Nanobody substitutions against a CHAD domain-containing protein

The binder covers a helical surface on a CHAD domain-containing protein from Sphingobacteriaceae. Acidic side chains are plentiful there, mixed with basic, aromatic and aliphatic ones. Nothing here is measured in an experiment: the structures and binding outcomes are all computed.

Target sequence: MSLHQDAELKKAVLDLPQKEKDKLLVRLISKDKMLIKQLHFQLLENADDLEERIEKLRKQLAQLFDIGLSQIGNTPQHSHFIALSKLVKQASGLVNEHEKVTKDKISEVEFRCYILKRTIADYDRLFDSSYQSAAHKLHKYITGRIKHAVGKYSKLHEDFQFDYREDFQNTLDAFGNTTLKSYISEQKIDLDLN

Starting nanobody: QVQLVESGGSLVQPGGSLRLSCAASGRTLTLSAMGWFRQAPGKEREFVAAINLGSGSTNYADSAKGRFTLSRDNTKNTVYLQMNSLKPDDTAVYYCAASEFLFKIDRPEVYQYWGQGTQVTVSS

Here is the predicted structure of the unmutated complex.
Amino acid sequence: MSLHQDAELKKAVLDLPQKEKDKLLVRLISKDKMLIKQLHFQLLENADDLEERIEKLRKQLAQLFDIGLSQIGNTPQHSHFIALSKLVKQASGLVNEHEKVTKDKISEVEFRCYILKRTIADYDRLFDSSYQSAAHKLHKYITGRIKHAVGKYSKLHEDFQFDYREDFQNTLDAFGNTTLKSYISEQKIDLDLN
Amino acid sequence: QVQLVESGGSLVQPGGSLRLSCAASGRTLTLSAMGWFRQAPGKEREFVAAINLGSGSTNYADSAKGRFTLSRDNTKNTVYLQMNSLKPDDTAVYYCAASEFLFKIDRPEVYQYWGQGTQVTVSS
Repeated sequence: MSLHQDAELKKAVLDLPQKEKDKLLVRLISKDKMLIKQLHFQLLENADDLEERIEKLRKQLAQLFDIGLSQIGNTPQHSHFIALSKLVKQASGLVNEHEKVTKDKISEVEFRCYILKRTIADYDRLFDSSYQSAAHKLHKYITGRIKHAVGKYSKLHEDFQFDYREDFQNTLDAFGNTTLKSYISEQKIDLDLN
Repeated sequence: QVQLVESGGSLVQPGGSLRLSCAASGRTLTLSAMGWFRQAPGKEREFVAAINLGSGSTNYADSAKGRFTLSRDNTKNTVYLQMNSLKPDDTAVYYCAASEFLFKIDRPEVYQYWGQGTQVTVSS
């Protein structure tokens, strides 16, 4: 039930004395960790702080994938499909939080593209394997990540689309040349960014 | 995982030209940009030029515009910095750098891989 659907309660809240509204506001914000992060960014941070957040996330994502190189060996095994799925989920979660806090669409798209680029560049062997159940789950999950990234890219201003188009197109073409092709087709994802 | 090797640094007279090269090897498939930075004695490292490896678009520092041209060899993961009309102020160690990212490629912190540097000296 939303507050807008209870007009009597909404009016009662808005009619509170200013001091009581302030106390209620602080109490409600204090219960929501994401809202605290968003308000800190919106009210207390500047453009230099955003650049610092972006640099830290670049390092985190690169480190996650570098650690993955030592943990996921060259000969495909069932456990490697599961590990790659967990790695990409963890990396995507970091980008999701960054986007929720900052609302910075340009860096969001670059990071989502980077995750996909490292995935195919480092682990192409897992997209030509026949480990049926684990491969299917990975293919389905990565196809969802591709669809999401293409959607976010398509909403960028054309100047930024131009900057990222060839780099992202190369990544998409690489996935399209793997066993992922049928999953991409089933989801009706257009891999041509032009 | 990526190695960068610069070459072409030399001593030249004011008004002269040099061509610097940087060859990337190793896991180059993830590279999105390459660039050149320079550092004179007692100064901070400064941006010179960068290229988007996918689109071929180039970005130049104001000090390099009109004098320097950055280009890429499609077959060797090699970039070239053609430096013309060199001035004593261009004296520095020139560093090749490579990045897996495109955002703010005029900033050194974007770059994950660095070469050893090549000395350019312009003496009058």

Numbering is sequential along each chain and follows no antibody scheme. Every substitution is in the nanobody, and each variant is compared with the parent, the best design up to that point.

1. What is the effect of L to F at position 102, in CDR3? Result: The variant ranks far lower, and the parent stays. Binder L102 rests against target Y164 while its backbone hydrogen bonds to target E110. With phenylalanine, no reliable binding arrangement emerges. The larger, rigid ring may not fit the space that leucine occupies.

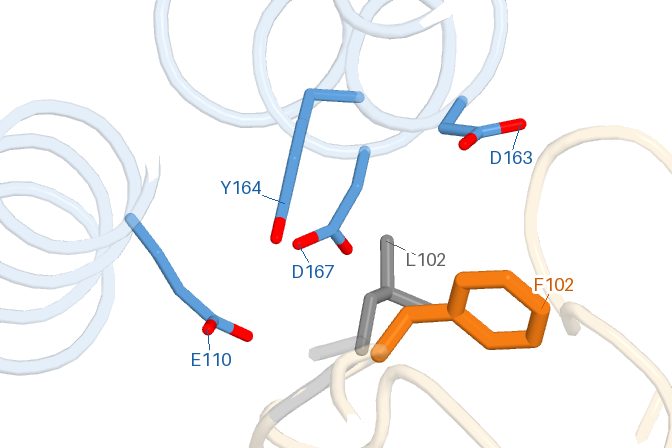
L to F at position 102, overlaid on the parent's pose, with the old side chain gray, the new one orange and target E110, D163, Y164 and D167 blue. In every panel, a dashed line is a polar contact in that particular model; a bond that most other predictions lack is treated as absent in the text.

2. How does F to L at position 103, also in CDR3, fare? Result: It ranks higher and becomes the parent. Binder F103 lies against target I54 and I106, with a backbone hydrogen bond to E110. Leucine gives up I54, keeps the other contacts, and adds packing with target S107 and a backbone hydrogen bond to R58. Elsewhere, binder R27 gains contact with target L69. The smaller side chain plausibly lets the loop settle closer to the helices.

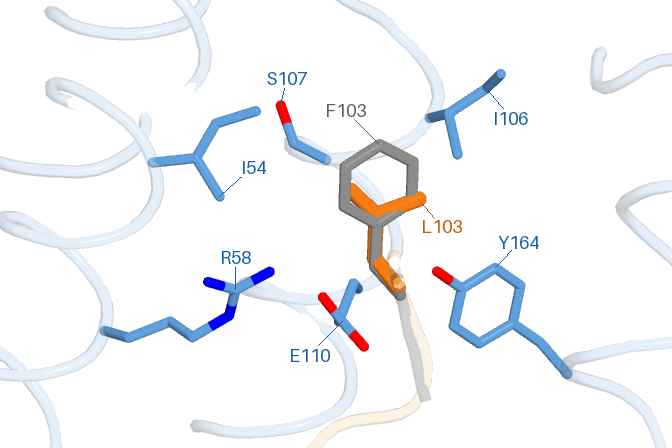
F to L at position 103, with target I54, R58, I106, S107 and E110.

3. What follows from T to N at position 30, in CDR1? Result: The substitution is expected to hurt greatly and is not kept. Binder T30 packs against target K117 and R118, and its backbone hydrogen bonds to K117. The variant cannot be placed on the target with confidence. Asparagine is more polar and lacks threonine's methyl group, so it may pack poorly along those long side chains.

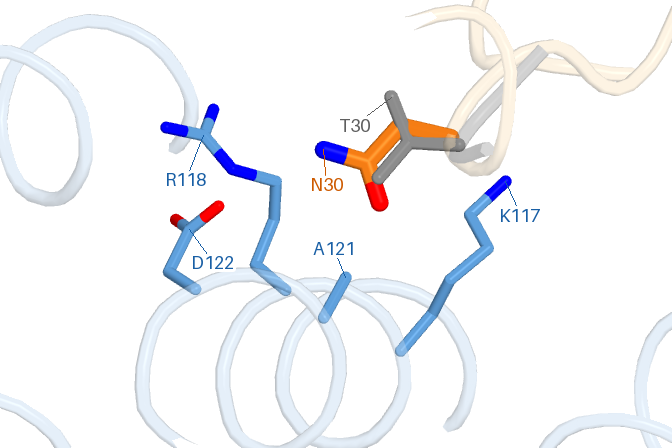
T to N at position 30, overlaid on the parent's pose, with target K117, R118, A121 and D122.

4. How does T to I at position 30 compare? Result: It ranks about level with the parent, which is retained. Isoleucine keeps the backbone hydrogen bond to target K117 and the packing against R118, though it no longer packs against K117. Like threonine, it branches at the beta carbon, suggesting that shape matters more here than a hydroxyl group.

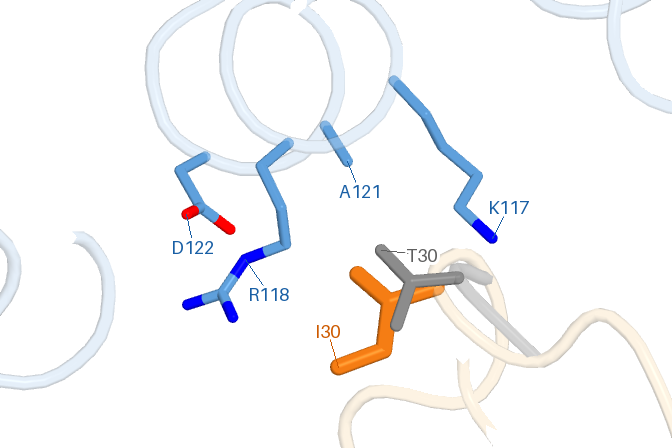
T to I at position 30, with target K117, R118, A121 and D122.

5. What happens when T to I at position 30 joins E to S at position 109 and Q to A at position 112, both in CDR3? Result: The ranking hardly moves, and none is carried forward. Binder I30 still touches target R118, but the backbone hydrogen bond to target K117 now comes from binder L31 instead of positions 30 and 100. Serine at 109 lies against target E55, as glutamate does, and neither residue at 112 has a lasting target contact. The interface appears to absorb this rearrangement.

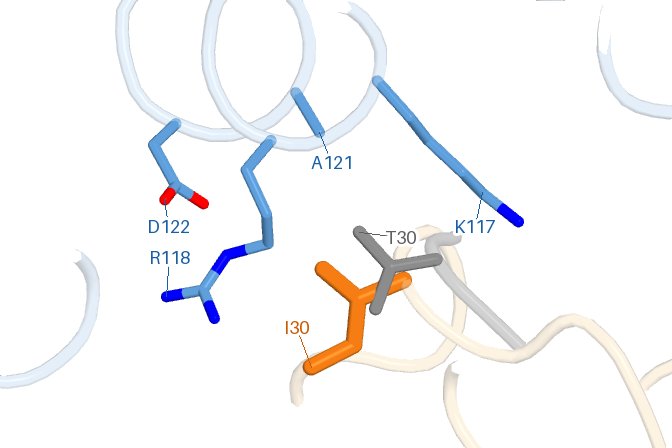
T to I at position 30 in the combined variant, with target K117, R118, A121 and D122.

6. What comes of S to T at position 57, in CDR2, with E to K at position 100 and L to D at position 102, in CDR3? Result: This variant underperforms severely in silico and is set aside. Its placement is uncertain, so only the parent's contacts offer clues. Binder E100 forms a salt bridge with target R118 and hydrogen bonds to Y114, and lysine would bring a like charge toward R118. Aspartate at 102 would put an acid near target E110 and D167. Binder S57 only grazes target F162. Either charge change could be costly, but their effects cannot be separated.

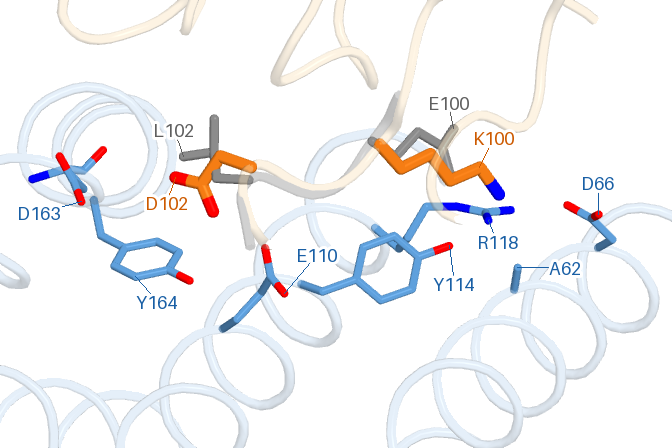
L to D at position 102 and E to K at position 100, overlaid on the parent's pose, with target E110, Y114, R118, D163 and Y164.

7. How does the design respond to L to F at position 31, in CDR1, plus F to W at position 101 and L to M at position 102, in CDR3? Result: It is expected to be a much weaker binder, so the parent stands. Binder F101 nestles among target R58, E110, F111 and Y114, binder L102 meets target Y164 and D167, and binder L31 just brushes D167. The variant yields no dependable complex. All these residues remain hydrophobic, which points to size or shape as the problem without identifying the position responsible.

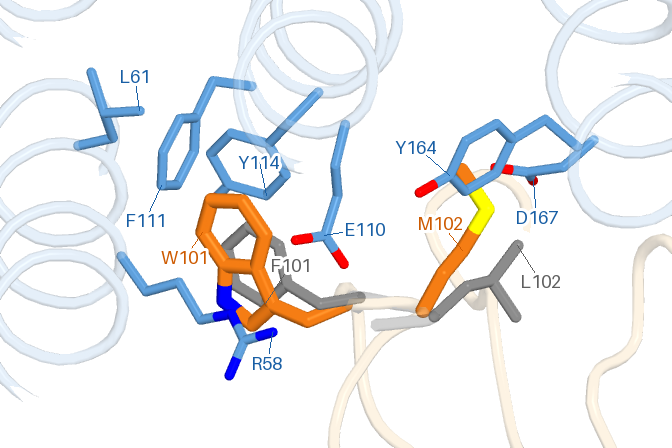
F to W at position 101 and L to M at position 102, with target R58, E110, F111, Y114, Y164 and D167.

8. Where does a variant rank with S to G at position 55, in CDR2, F to L at position 101 and L to F at position 103? Result: It ranks far worse and is dropped. Its contacts cannot be modelled reliably. Glycine removes the side chain that meets target F162, leucine at 101 removes the ring beside target F111 and Y114, and phenylalanine at 103 reverses an earlier gain. Lost aromatic packing is a reasonable suspect, though it is not tested alone.

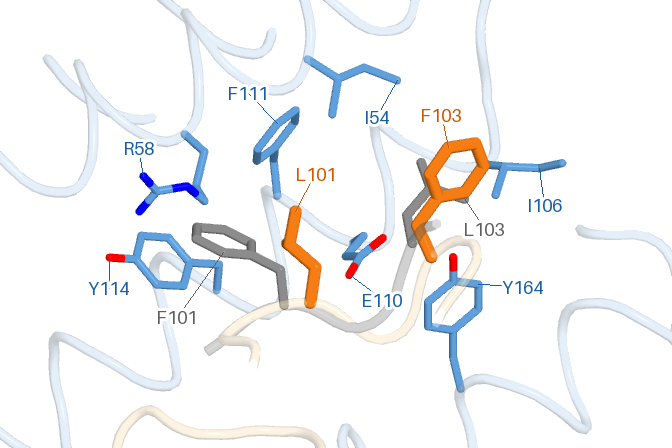
L to F at position 103 and F to L at position 101, with target I54, R58, I106, F111 and Y114.

9. What does R to D at position 27, in CDR1, do? Result: The variant ranks much lower, and arginine stays. Binder R27 makes a salt bridge with target D122 and leans on L69. With aspartate, the nanobody has no convincing position on the target. A short, negative side chain would probably lose that packing and repel D122.

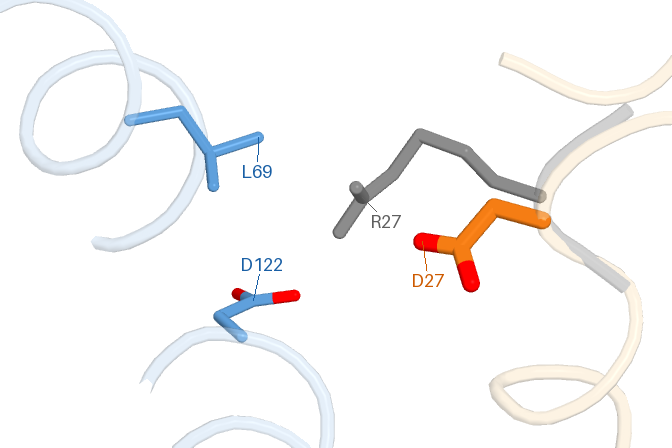
R to D at position 27, overlaid on the parent's pose, with target L69 and D122.

10. What is the outcome of G to A at position 54, in CDR2, with D to R at position 106 and E to S at position 109, in CDR3? Result: The variant outperforms the parent in silico, and all three substitutions are carried forward. Binder G54 scarcely reaches target E166, whereas alanine packs against E166 and D167, and neighbouring binder S55 now meets E166 too. Serine at 109 keeps the packing with target E55 and adds a hydrogen bond to it. Position 106 has no steady contact before or after. Closer CDR2 packing and less negative charge near an acidic surface may both contribute, but no single substitution can take the credit.

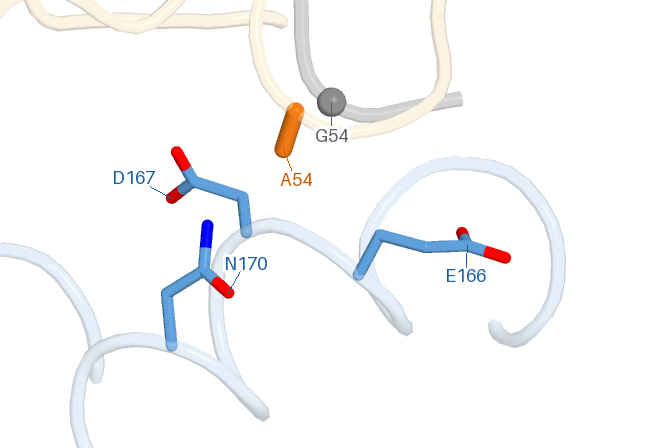
G to A at position 54, with target E166, D167 and N170.

11. How do N to R at position 52, in CDR2, and K to G at position 104 and S to P at position 109, in CDR3, fare together? Result: They leave the ranking essentially unchanged and are not adopted. Binder N52 hydrogen bonds to the backbone of target D163, while arginine packs against D163 and forms a salt bridge with it. Glycine loses the packing and salt bridge between binder K104 and target E51, and proline touches target E55 without hydrogen bonding. Meanwhile, binder R107 gains a salt bridge to E55, and binder T30 packs against target K117. Gains and losses may cancel.

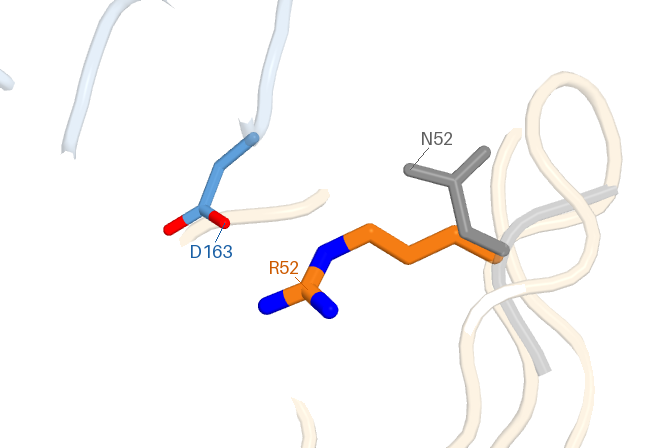
N to R at position 52, with target D163.

12. What results from A to Y at position 54, E to I at position 100 and S to K at position 109? Result: Together they are expected to hurt badly, and the parent remains. No trustworthy arrangement is found for the variant. Tyrosine may crowd target E166 and D167, where alanine fits. Isoleucine cannot reproduce the salt bridge from binder E100 to target R118 or its side-chain hydrogen bonding, and lysine replaces the serine bonded to target E55. The share of each in the decline is unknown.

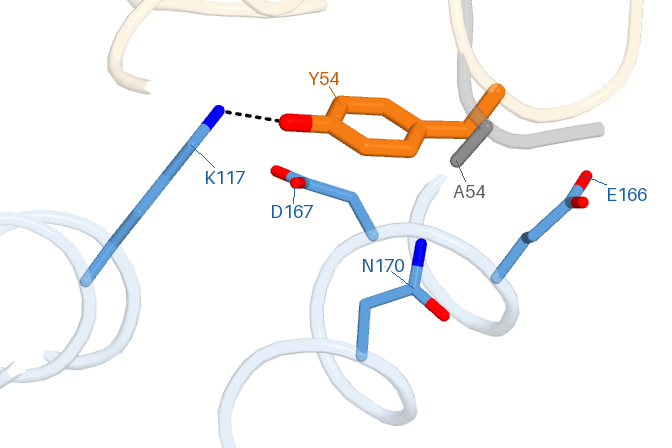
A to Y at position 54, with target K117, E166, D167 and N170.

13. What does S to R at position 109 do on its own? Result: The variant performs much like the parent in silico, so serine is kept. Arginine still lies against target E55 but loses the hydrogen bond. It forms a salt bridge with target E52 while approaching the positive charge of target K59, so attraction and repulsion may roughly balance.

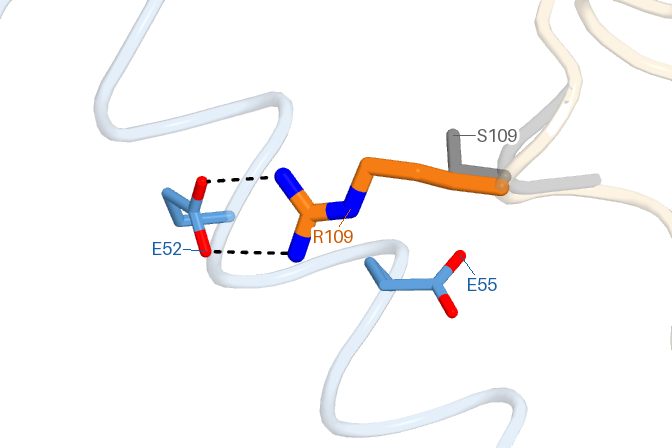
S to R at position 109, with target E52 and E55.

14. How does T to W at position 30 affect the design? Result: A much weaker binder is expected, and threonine stays. Tryptophan preserves the backbone hydrogen bond to target K117 and the packing against R118, and also reaches target L69 and D122. These contacts do not explain the drop. One possibility is that the bulky ring intrudes where binder R27 meets those same residues.

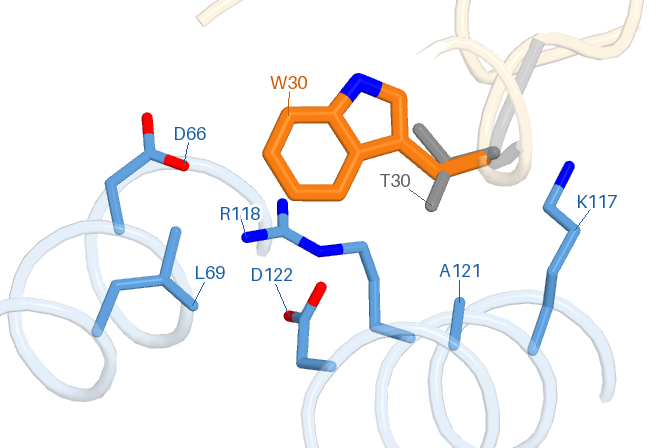
T to W at position 30, with target L69, K117, R118 and D122.

15. What happens with S to Y at position 55, L to Q at position 102 and S to D at position 109? Result: The combination ranks far worse and is discarded. It has no credible modelled placement. Tyrosine adds bulk where binder S55 meets target E166, glutamine puts a polar amide where leucine lies against target Y164 and D167, and aspartate brings an acid toward target E55. The decline matches other variants that replace binder L102, although this one does not isolate it.

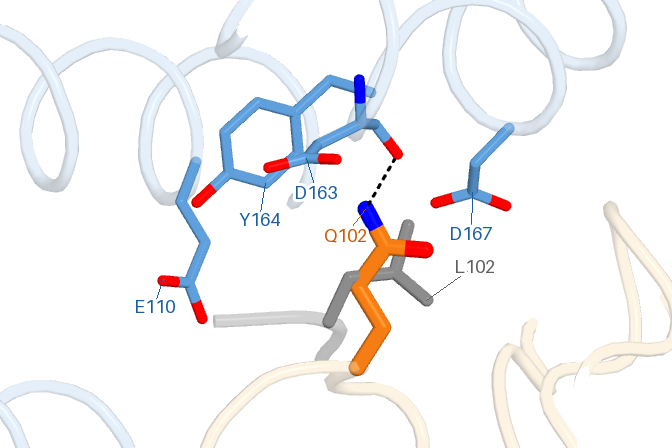
L to Q at position 102, with target E110, D163, Y164 and D167.

16. How does S to D at position 109 fare alone? Result: It ranks about the same, leaving the parent in place. Aspartate still packs against target E55, but exchanges the hydrogen bond for a close approach of like charges. The position therefore seems tolerant, and the drop in variant 15 more likely involves position 55, position 102 or both.

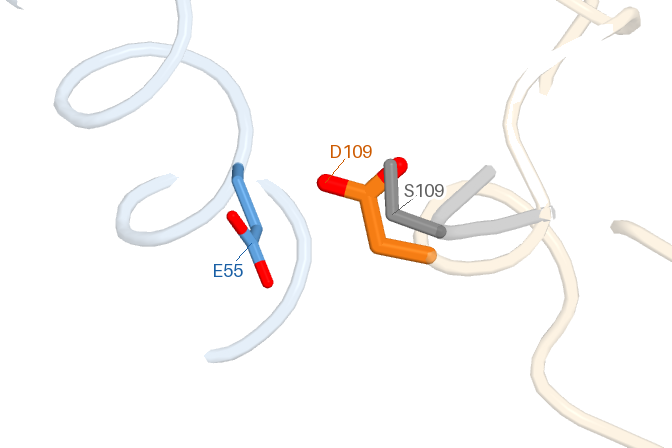
S to D at position 109, with target E55.

The best design overall is variant 10, which ranks far higher than the starting nanobody and has a confidently predicted interface. It carries G to A at position 54, F to L at position 103, D to R at position 106 and E to S at position 109.

Final sequence: QVQLVESGGSLVQPGGSLRLSCAASGRTLTLSAMGWFRQAPGKEREFVAAINLASGSTNYADSAKGRFTLSRDNTKNTVYLQMNSLKPDDTAVYYCAASEFLLKIRRPSVYQYWGQGTQVTVSS

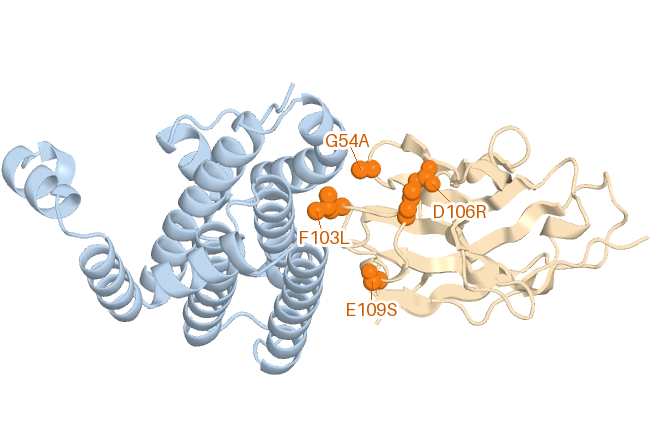
The whole final complex, with the target pale blue, the binder pale orange and side chains that differ from the start as orange spheres.

The predictions favor an interface built around binder positions 100 to 103. Leucine is preferred to phenylalanine at 102, against target Y164 and D167, and at 103, against target I106 and S107, with both backbones bonding to target E110. Glutamate at 100 complements target Y114 and R118, and phenylalanine at 101 sits beside target F111 and Y114, though these two binder residues are only ever replaced alongside others.

In CDR1, the predictions favor arginine at 27, opposite target D122, and a compact, beta-branched threonine or isoleucine at 30. Small residues at 54 and 55 appear to suit the surface around target E166, on evidence from combined substitutions. Basic residues at 104 and 107 pair with target E51, although K104 can be lost in one combination, and position 109 accepts serine, arginine or aspartate about equally. The changes predicted to be worth avoiding are an acid at 27, asparagine or tryptophan at 30, and disruption of the charge and shape at 100 to 102. Extra bulk can add contacts on this surface and still lower the ranking.